# Pairing a minibinder with a strand of THEM4

A phenylalanine stands out in this site on the Vibrio acyl-coenzyme A thioesterase THEM4: it sits on a strand whose backbone is available for pairing, beside a helix rich in glycine and serine. Every structure and binding effect described here is inferred by computation, and none has been observed.

Target, possibly one domain of the protein: MSAVVGSHVMCAVCSTPENNFYSLGMNFTVVSDGKVTGYFIVEPRHQGYLGLLHGGIASSLLDAAMTHCLLQQDIPALTAQLDVRFHHPIKVGDRVTVIGQCEGERRGLYSLSAQLQVSRECRVSAKGRFLCKK

Starting binder, 90 residues: SSSLEAYAFFKSLAFAAADFLQRAAPDEDEPYDFSFRFEVSEDGNEATFSMRSKKAAERFKAFAKRDPEFEVEASEDGNGEYTVRVRLRS

Folding the sequences together gives this model.
């Protein structure tokens, strides 16, 4: 198993429960070139305070979606910059659609975006800059 | 290398920052609308975390200081932006 694949096997978002018991078990589906989607149902174990999806889990879902946009193209890149904006709360019980989109690339620096939607309404959004170290 | 370990720590801090910011969100009388920025330096040994909540920034700084391998500094610009810098000690 390559070091890249091995390190992702224990991913807190996308690894299977067999590899990481505390993983969210997230699967991303390719929609088109540079675009992925997945969905996630918010359970009580995912909340922070106030009955809301934990902000760190929300941010990790966004980061994972953007990372997977590049992984589907065999581009191992690291997050260099992440801007996250919380527009509306996401609550326990919500069915979240997670969307990642590659916006472009210049000299090994990839620009990506992601959203968490509930009922087709954007609740949290992100923009990221990713660097491929090779 | 130490840069890769530092990166993993910085990423975990970014997710903690989101939690601290959400917990410091305005009460019910204000719009639910907040943001943060996370950046990693070119050398990979420093990360900056920017947010507009003093409460969240203070809690985040204290959290980041728990690891003695990192230097932690906080600053505030004149526009209400709080920045916490976390740098791997050389």

The binder's first strand pairs with the target's, joining binder Phe34, Phe36, Phe38 and Val40 to target Phe86, Val84, Leu82 and Ala80, respectively. Its first helix lies alongside, with Phe15 against the target helix. Each mutant carries two swaps in the binder and is compared with the incumbent, the best design so far.

## 1. P26M and S35E

What do methionine in the first helix and glutamate in the pairing strand do?

Result: The pair is predicted to strengthen binding and is carried forward. Binder Pro26 has no steady contact, whereas methionine reaches target Tyr49 and Leu52. Glu35, like serine, lies against target Arg85, now with a complementary charge. Either the greasy contact or the charge could explain the gain.

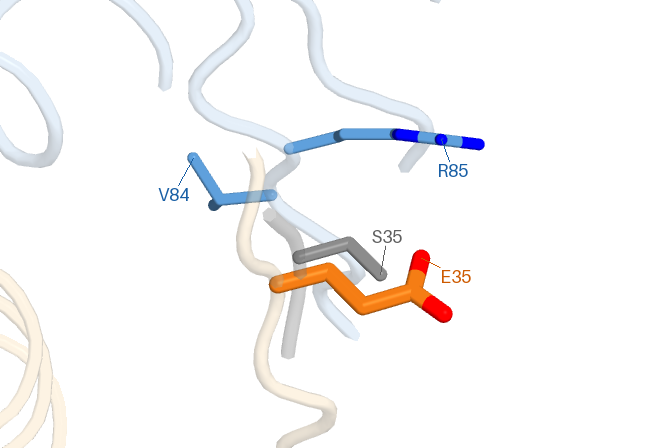
S35E beside target Val84 and Arg85, with the old side chain gray, the new one orange and target residues blue. Throughout, dashed lines are the polar contacts of just the one model drawn; a bond that most other predictions lack is treated as absent in the text.

## 2. D19S and E35N

How does the binder fare without these two acids?

Result: The mutant is predicted to be tolerated, and the incumbent stays. Binder Ser19 only grazes target His54, where aspartate packs. Asn35 stays against target Arg85 and hydrogen-bonds to target Asp83. Binder Arg23 loses its bond to the backbone of target Gly48. Neither acid seems essential.

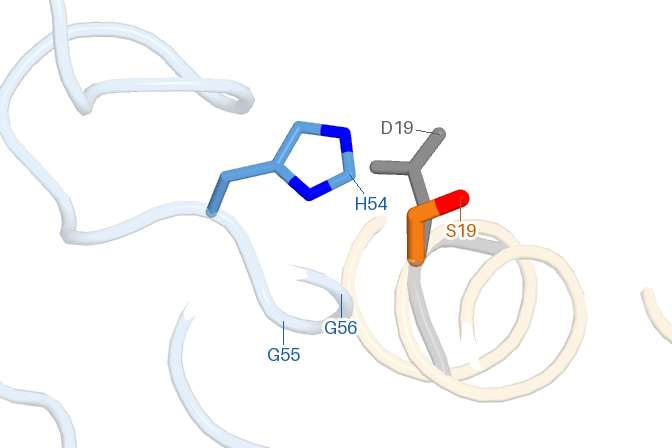
D19S near target His54, Gly55 and Gly56.

## 3. Q22K and F36L

What follows from lysine in the helix and leucine in the strand?

Result: Binding is predicted to weaken sharply, so the mutant is dropped. Binder Gln22 hydrogen-bonds to the backbone of target Leu53 and Gly55; lysine instead rests on target Leu52. Leu36 keeps its backbone pairing with target Val84 but loses the side-chain contact. A charge in greasy surroundings may be costly, though this mutant cannot separate the swaps.

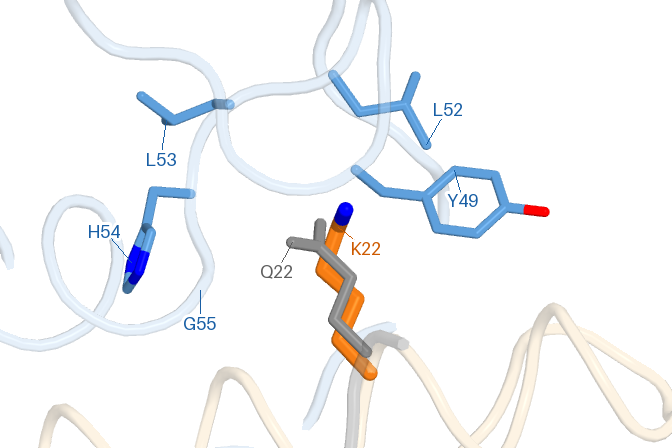
Q22K beside target Leu52, Leu53 and Gly55.

## 4. Y7L and Y32V

What if two tyrosines become aliphatic?

Result: This is predicted to be very damaging and is discarded. In the binder helix, Leu7 keeps target Leu78 but gives up tyrosine's packing and hydrogen bonds at target Thr79. In the binder loop, Val32 still touches target His88 and Pro89 and adds His87. One or both rings may supply a broad surface that smaller side chains cannot.

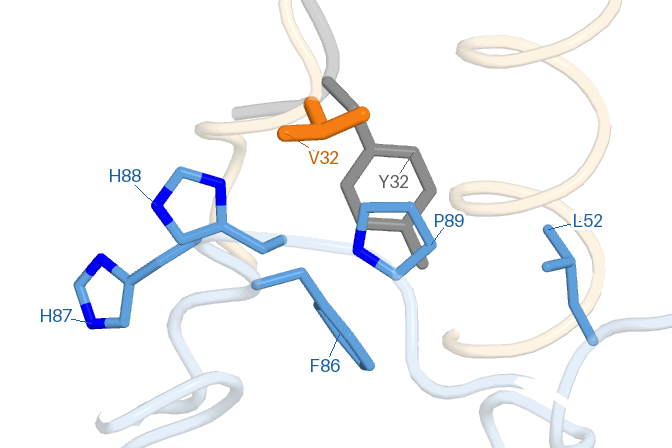
Y32V beside target His87, His88 and Pro89.

## 5. K11A and F36Y

How do a trimmed helix lysine and an added strand hydroxyl combine?

Result: Predicted binding holds level, leaving the incumbent in place. Binder Ala11 forfeits the salt bridge to target Asp63, while Tyr36 gains a hydrogen bond to target Ser59. Binder Phe15 shifts from target Ser59 and Ser60 toward His54 and Ile57. Gains may offset losses.

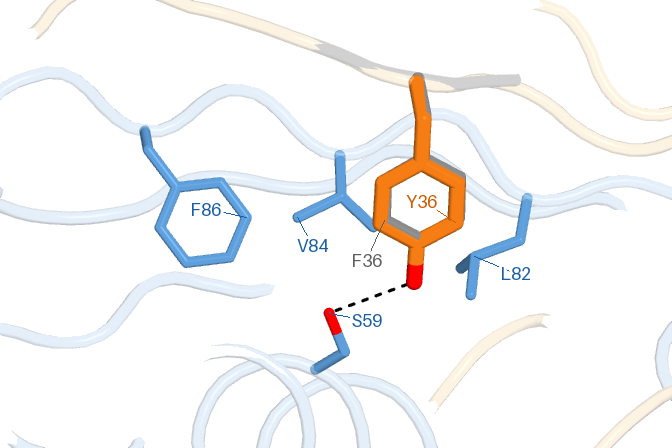
F36Y among target Ser59, Leu82, Val84 and Phe86.

## 6. R37S and E39L

Does the pairing strand need these charges?

Result: Removing them is predicted to be tolerated, without displacing the incumbent. Binder Ser37 touches target Asp83 as arginine does, and Leu39 takes over glutamate's contact with target Gln81. This face of the strand seems to accept varied chemistry.

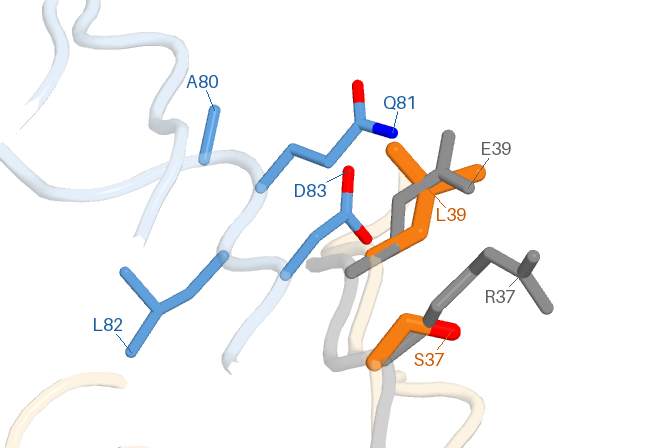
R37S and E39L opposite target Gln81 and Asp83.

## 7. D27E and D33A

What happens when a helix acid lengthens and a loop acid disappears?

Result: No real change in binding is predicted, and neither swap is kept. Binder Glu27 loses aspartate's faint contact with target Tyr49. Ala33 cannot form a salt bridge with target Arg85, but binder Glu35 now does, perhaps compensating.

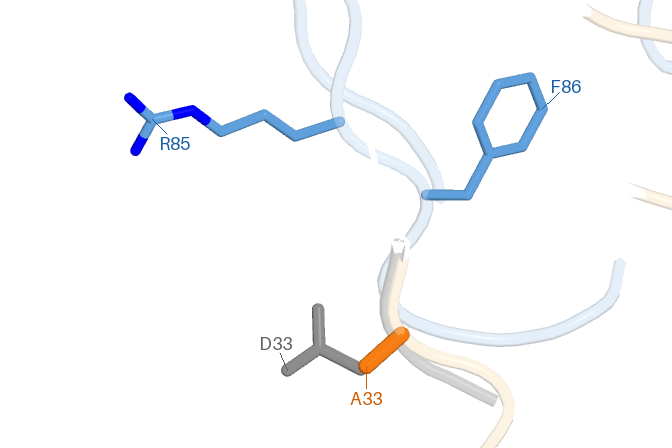
D33A near target Arg85 and Phe86.

## 8. S12L and V40H

What do larger side chains do in the helix and at the end of the paired stretch?

Result: They are predicted to be tolerated; the incumbent stands. Binder position 12 has no steady target contact either way. His40 retains the backbone bond to target Ala80 and adds packing there, to no evident benefit.

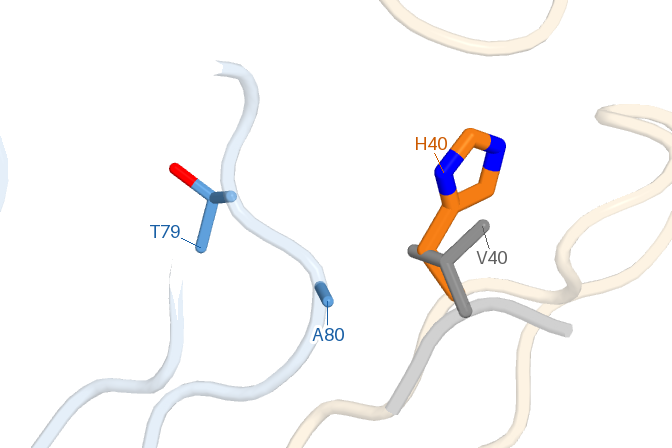
V40H beside target Thr79 and Ala80.

## 9. A18G and D33N

How do a helix glycine and a loop amide fare?

Result: The predicted effect is neutral, so both are set aside. Without its methyl group, binder position 18 only skims target Gly55 and Phe86. Asn33 loses the salt bridge to target Arg85, and binder Glu35 again supplies one.

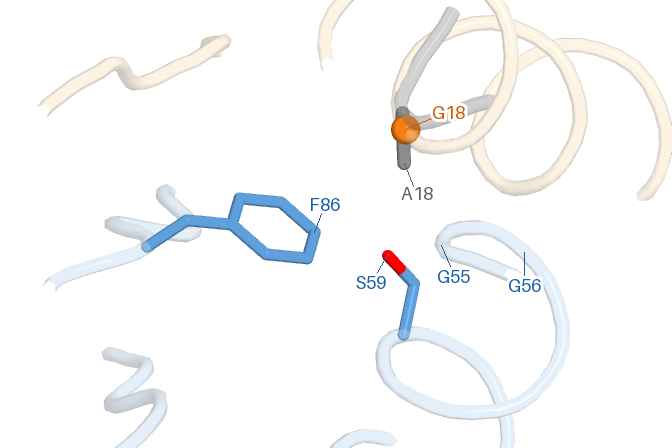
A18G facing target Gly55, Gly56, Ser59 and Phe86.

## 10. R23Y and D33N

What if that loop amide accompanies a helix tyrosine?

Result: A large loss of binding is predicted, and the incumbent remains. Binder Tyr23 trades arginine's bond to the backbone of target Gly48 for packing on target Tyr49 and Leu52. Asn33 again lacks the salt bridge, this time with no replacement. Farther off, binder Tyr7 loses its hydrogen bonds to target Thr79. Since D33N passes in mutant 9, tyrosine is the likelier cause, perhaps because its ring shifts the helix.

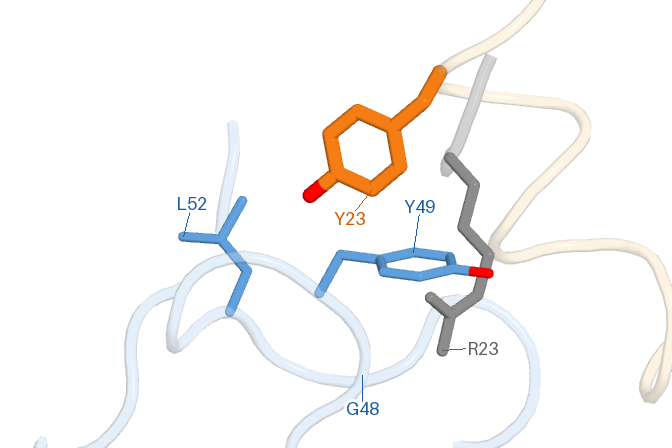
R23Y beside target Gly48, Tyr49 and Leu52.

## 11. F34I and F38L

Must these strand residues be aromatic?

Result: The aliphatic pair is predicted to be tolerated but is not adopted. Binder Ile34 and Leu38 preserve both backbone pairing and packing with target Phe86 and Leu82, respectively. Hydrophobic bulk appears sufficient.

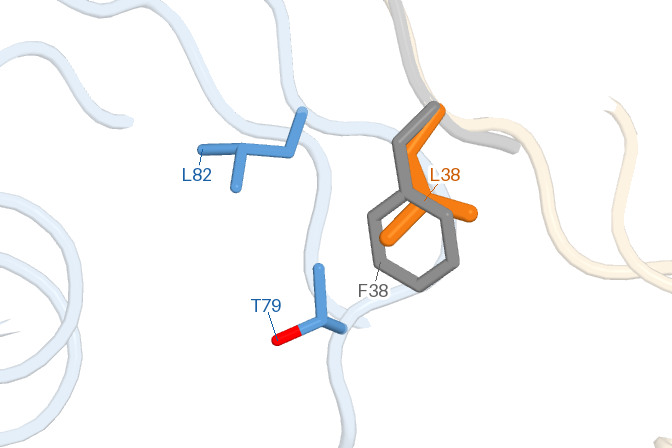
F38L near target Thr79 and Leu82.

## 12. A18G and M26L

What does the helix glycine do alongside a branched residue at 26?

Result: Predicted binding is essentially unchanged, and so is the incumbent. Binder Gly18 again loosens contact with target Gly55 and Phe86. Leu26 keeps target Tyr49 but misses Leu52, suggesting that methionine's full reach is optional.

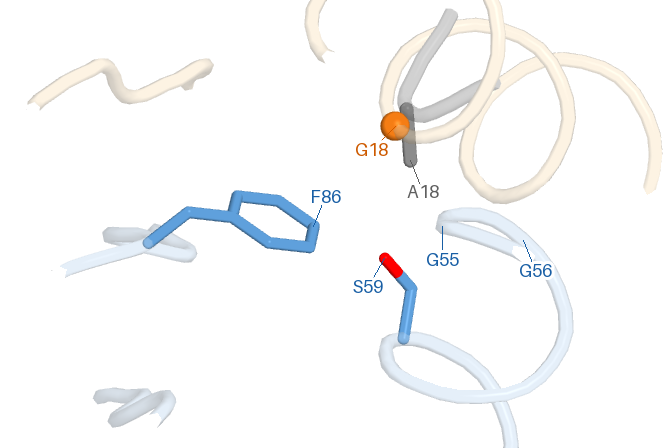
A18G near target Gly55 and Phe86.

## 13. D19S and E39K

How does serine in the helix combine with a charge reversal in the strand?

Result: The combination is predicted to be tolerated and goes no further. Binder Ser19 hydrogen-bonds to target His54, where aspartate only packs. Lys39 largely leaves target Gln81, so glutamate's contact there seems to matter little.

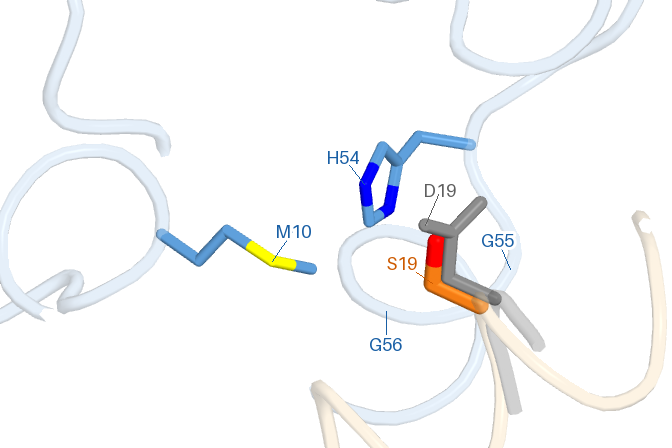
D19S near target Met10, His54, Gly55 and Gly56.

## 14. D19A and Q22L

What if two polar helix residues turn nonpolar?

Result: Binding is predicted to stay about the same, and the incumbent is retained. Binder Ala19 still touches target His54. Leu22 exchanges glutamine's hydrogen bonds for packing on target Phe86. Losing those bonds therefore seems insufficient to explain mutant 3.

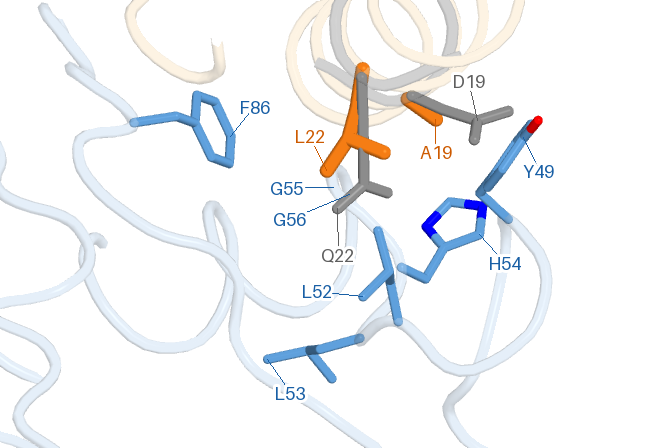
Q22L and D19A near target Leu53, His54, Gly55 and Phe86.

## 15. A8I and F34G

What comes of enlarging a helix residue while removing a strand side chain?

Result: The mutant is predicted to be severely damaging and is rejected. Binder position 8 makes no steady target contact before or after. Gly34 still pairs with the backbone of target Phe86 but has nothing to pack against its ring. Lost packing and a floppier strand are plausible causes, although Ile8 could disturb the binder's own fold.

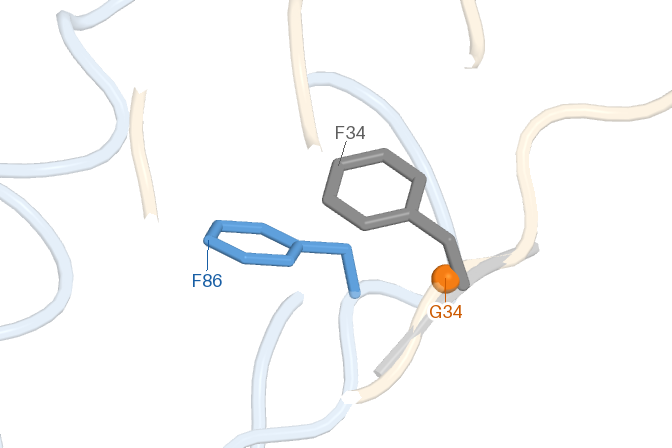
F34G opposite target Phe86.

## 16. F36I and R66L

What do aliphatic residues do in the strand and the second helix?

Result: Both together are predicted to be tolerated, and the incumbent holds. Binder Ile36, whose branched shape suits strands, pairs with and packs against target Val84 as phenylalanine does. Position 66 has no steady target contact in either form.

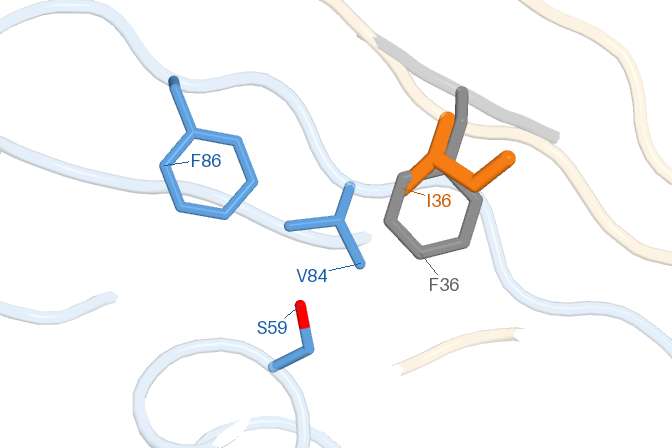
F36I among target Ser59, Val84 and Phe86.

## 17. D19G and F36L

How does a helix glycine combine with leucine in the strand?

Result: This mutant is predicted to be advantageous and becomes the incumbent. Binder Gly19 only brushes target His54, where aspartate packs, and Leu36 keeps just its backbone bond to target Val84. Elsewhere, binder Leu4 gains target Leu78, and binder Lys11 and Phe15 pack on target Asp63, while binder Tyr7 loses its hydrogen bonds. Smaller side chains may let the helix resettle, but the contacts do not clearly explain the gain. Leu36's presence here points to Lys22 as the liability in mutant 3.

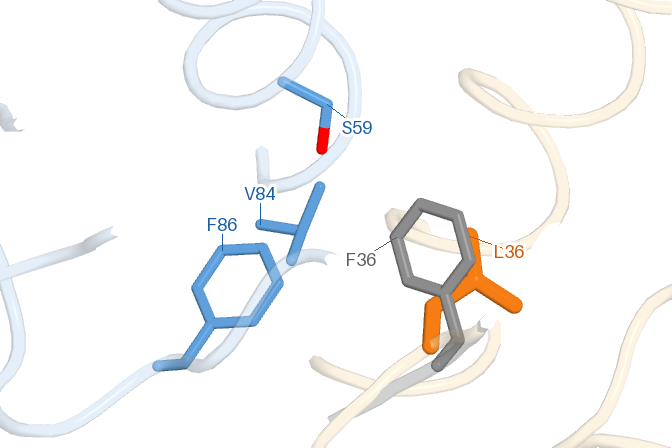
F36L among target Ser59, Val84 and Phe86.

## The best design

The best design carries D19G, P26M, S35E and F36L. It is predicted to bind far more strongly than the start, with a confidently modelled interface.

Final binder: SSSLEAYAFFKSLAFAAAGFLQRAAMDEDEPYDFELRFEVSEDGNEATFSMRSKKAAERFKAFAKRDPEFEVEASEDGNGEYTVRVRLRS

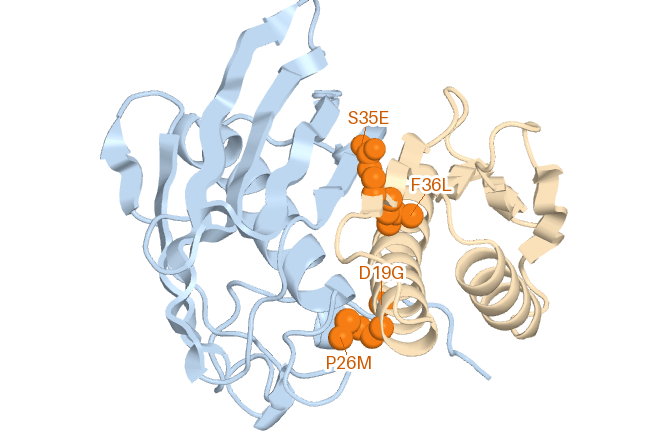
The final complex, with the target pale blue, the binder pale orange and side chains that differ from the start as orange spheres.

## What this target wants

The predictions favor backbone pairing along target Ala80, Leu82, Val84 and Phe86, with hydrophobic side chains at binder positions 34, 36 and 38. These need not be aromatic. Positions 33, 35, 37 and 39 are more permissive, though an acid near target Arg85 is a reasonable choice.

On the binder helix, the favored design keeps Phe15 against the target helix, a small residue at 19, glutamine at 22 (leucine also passes), and methionine or leucine at 26 against target Tyr49. Binder Tyr7 and Tyr32 cover the two ends of the site.

The predictions argue against lysine at binder position 22, tyrosine at 23, glycine at 34 and replacing both flanking tyrosines with aliphatic residues. Each of these warnings rests on paired swaps, so individual blame remains an inference.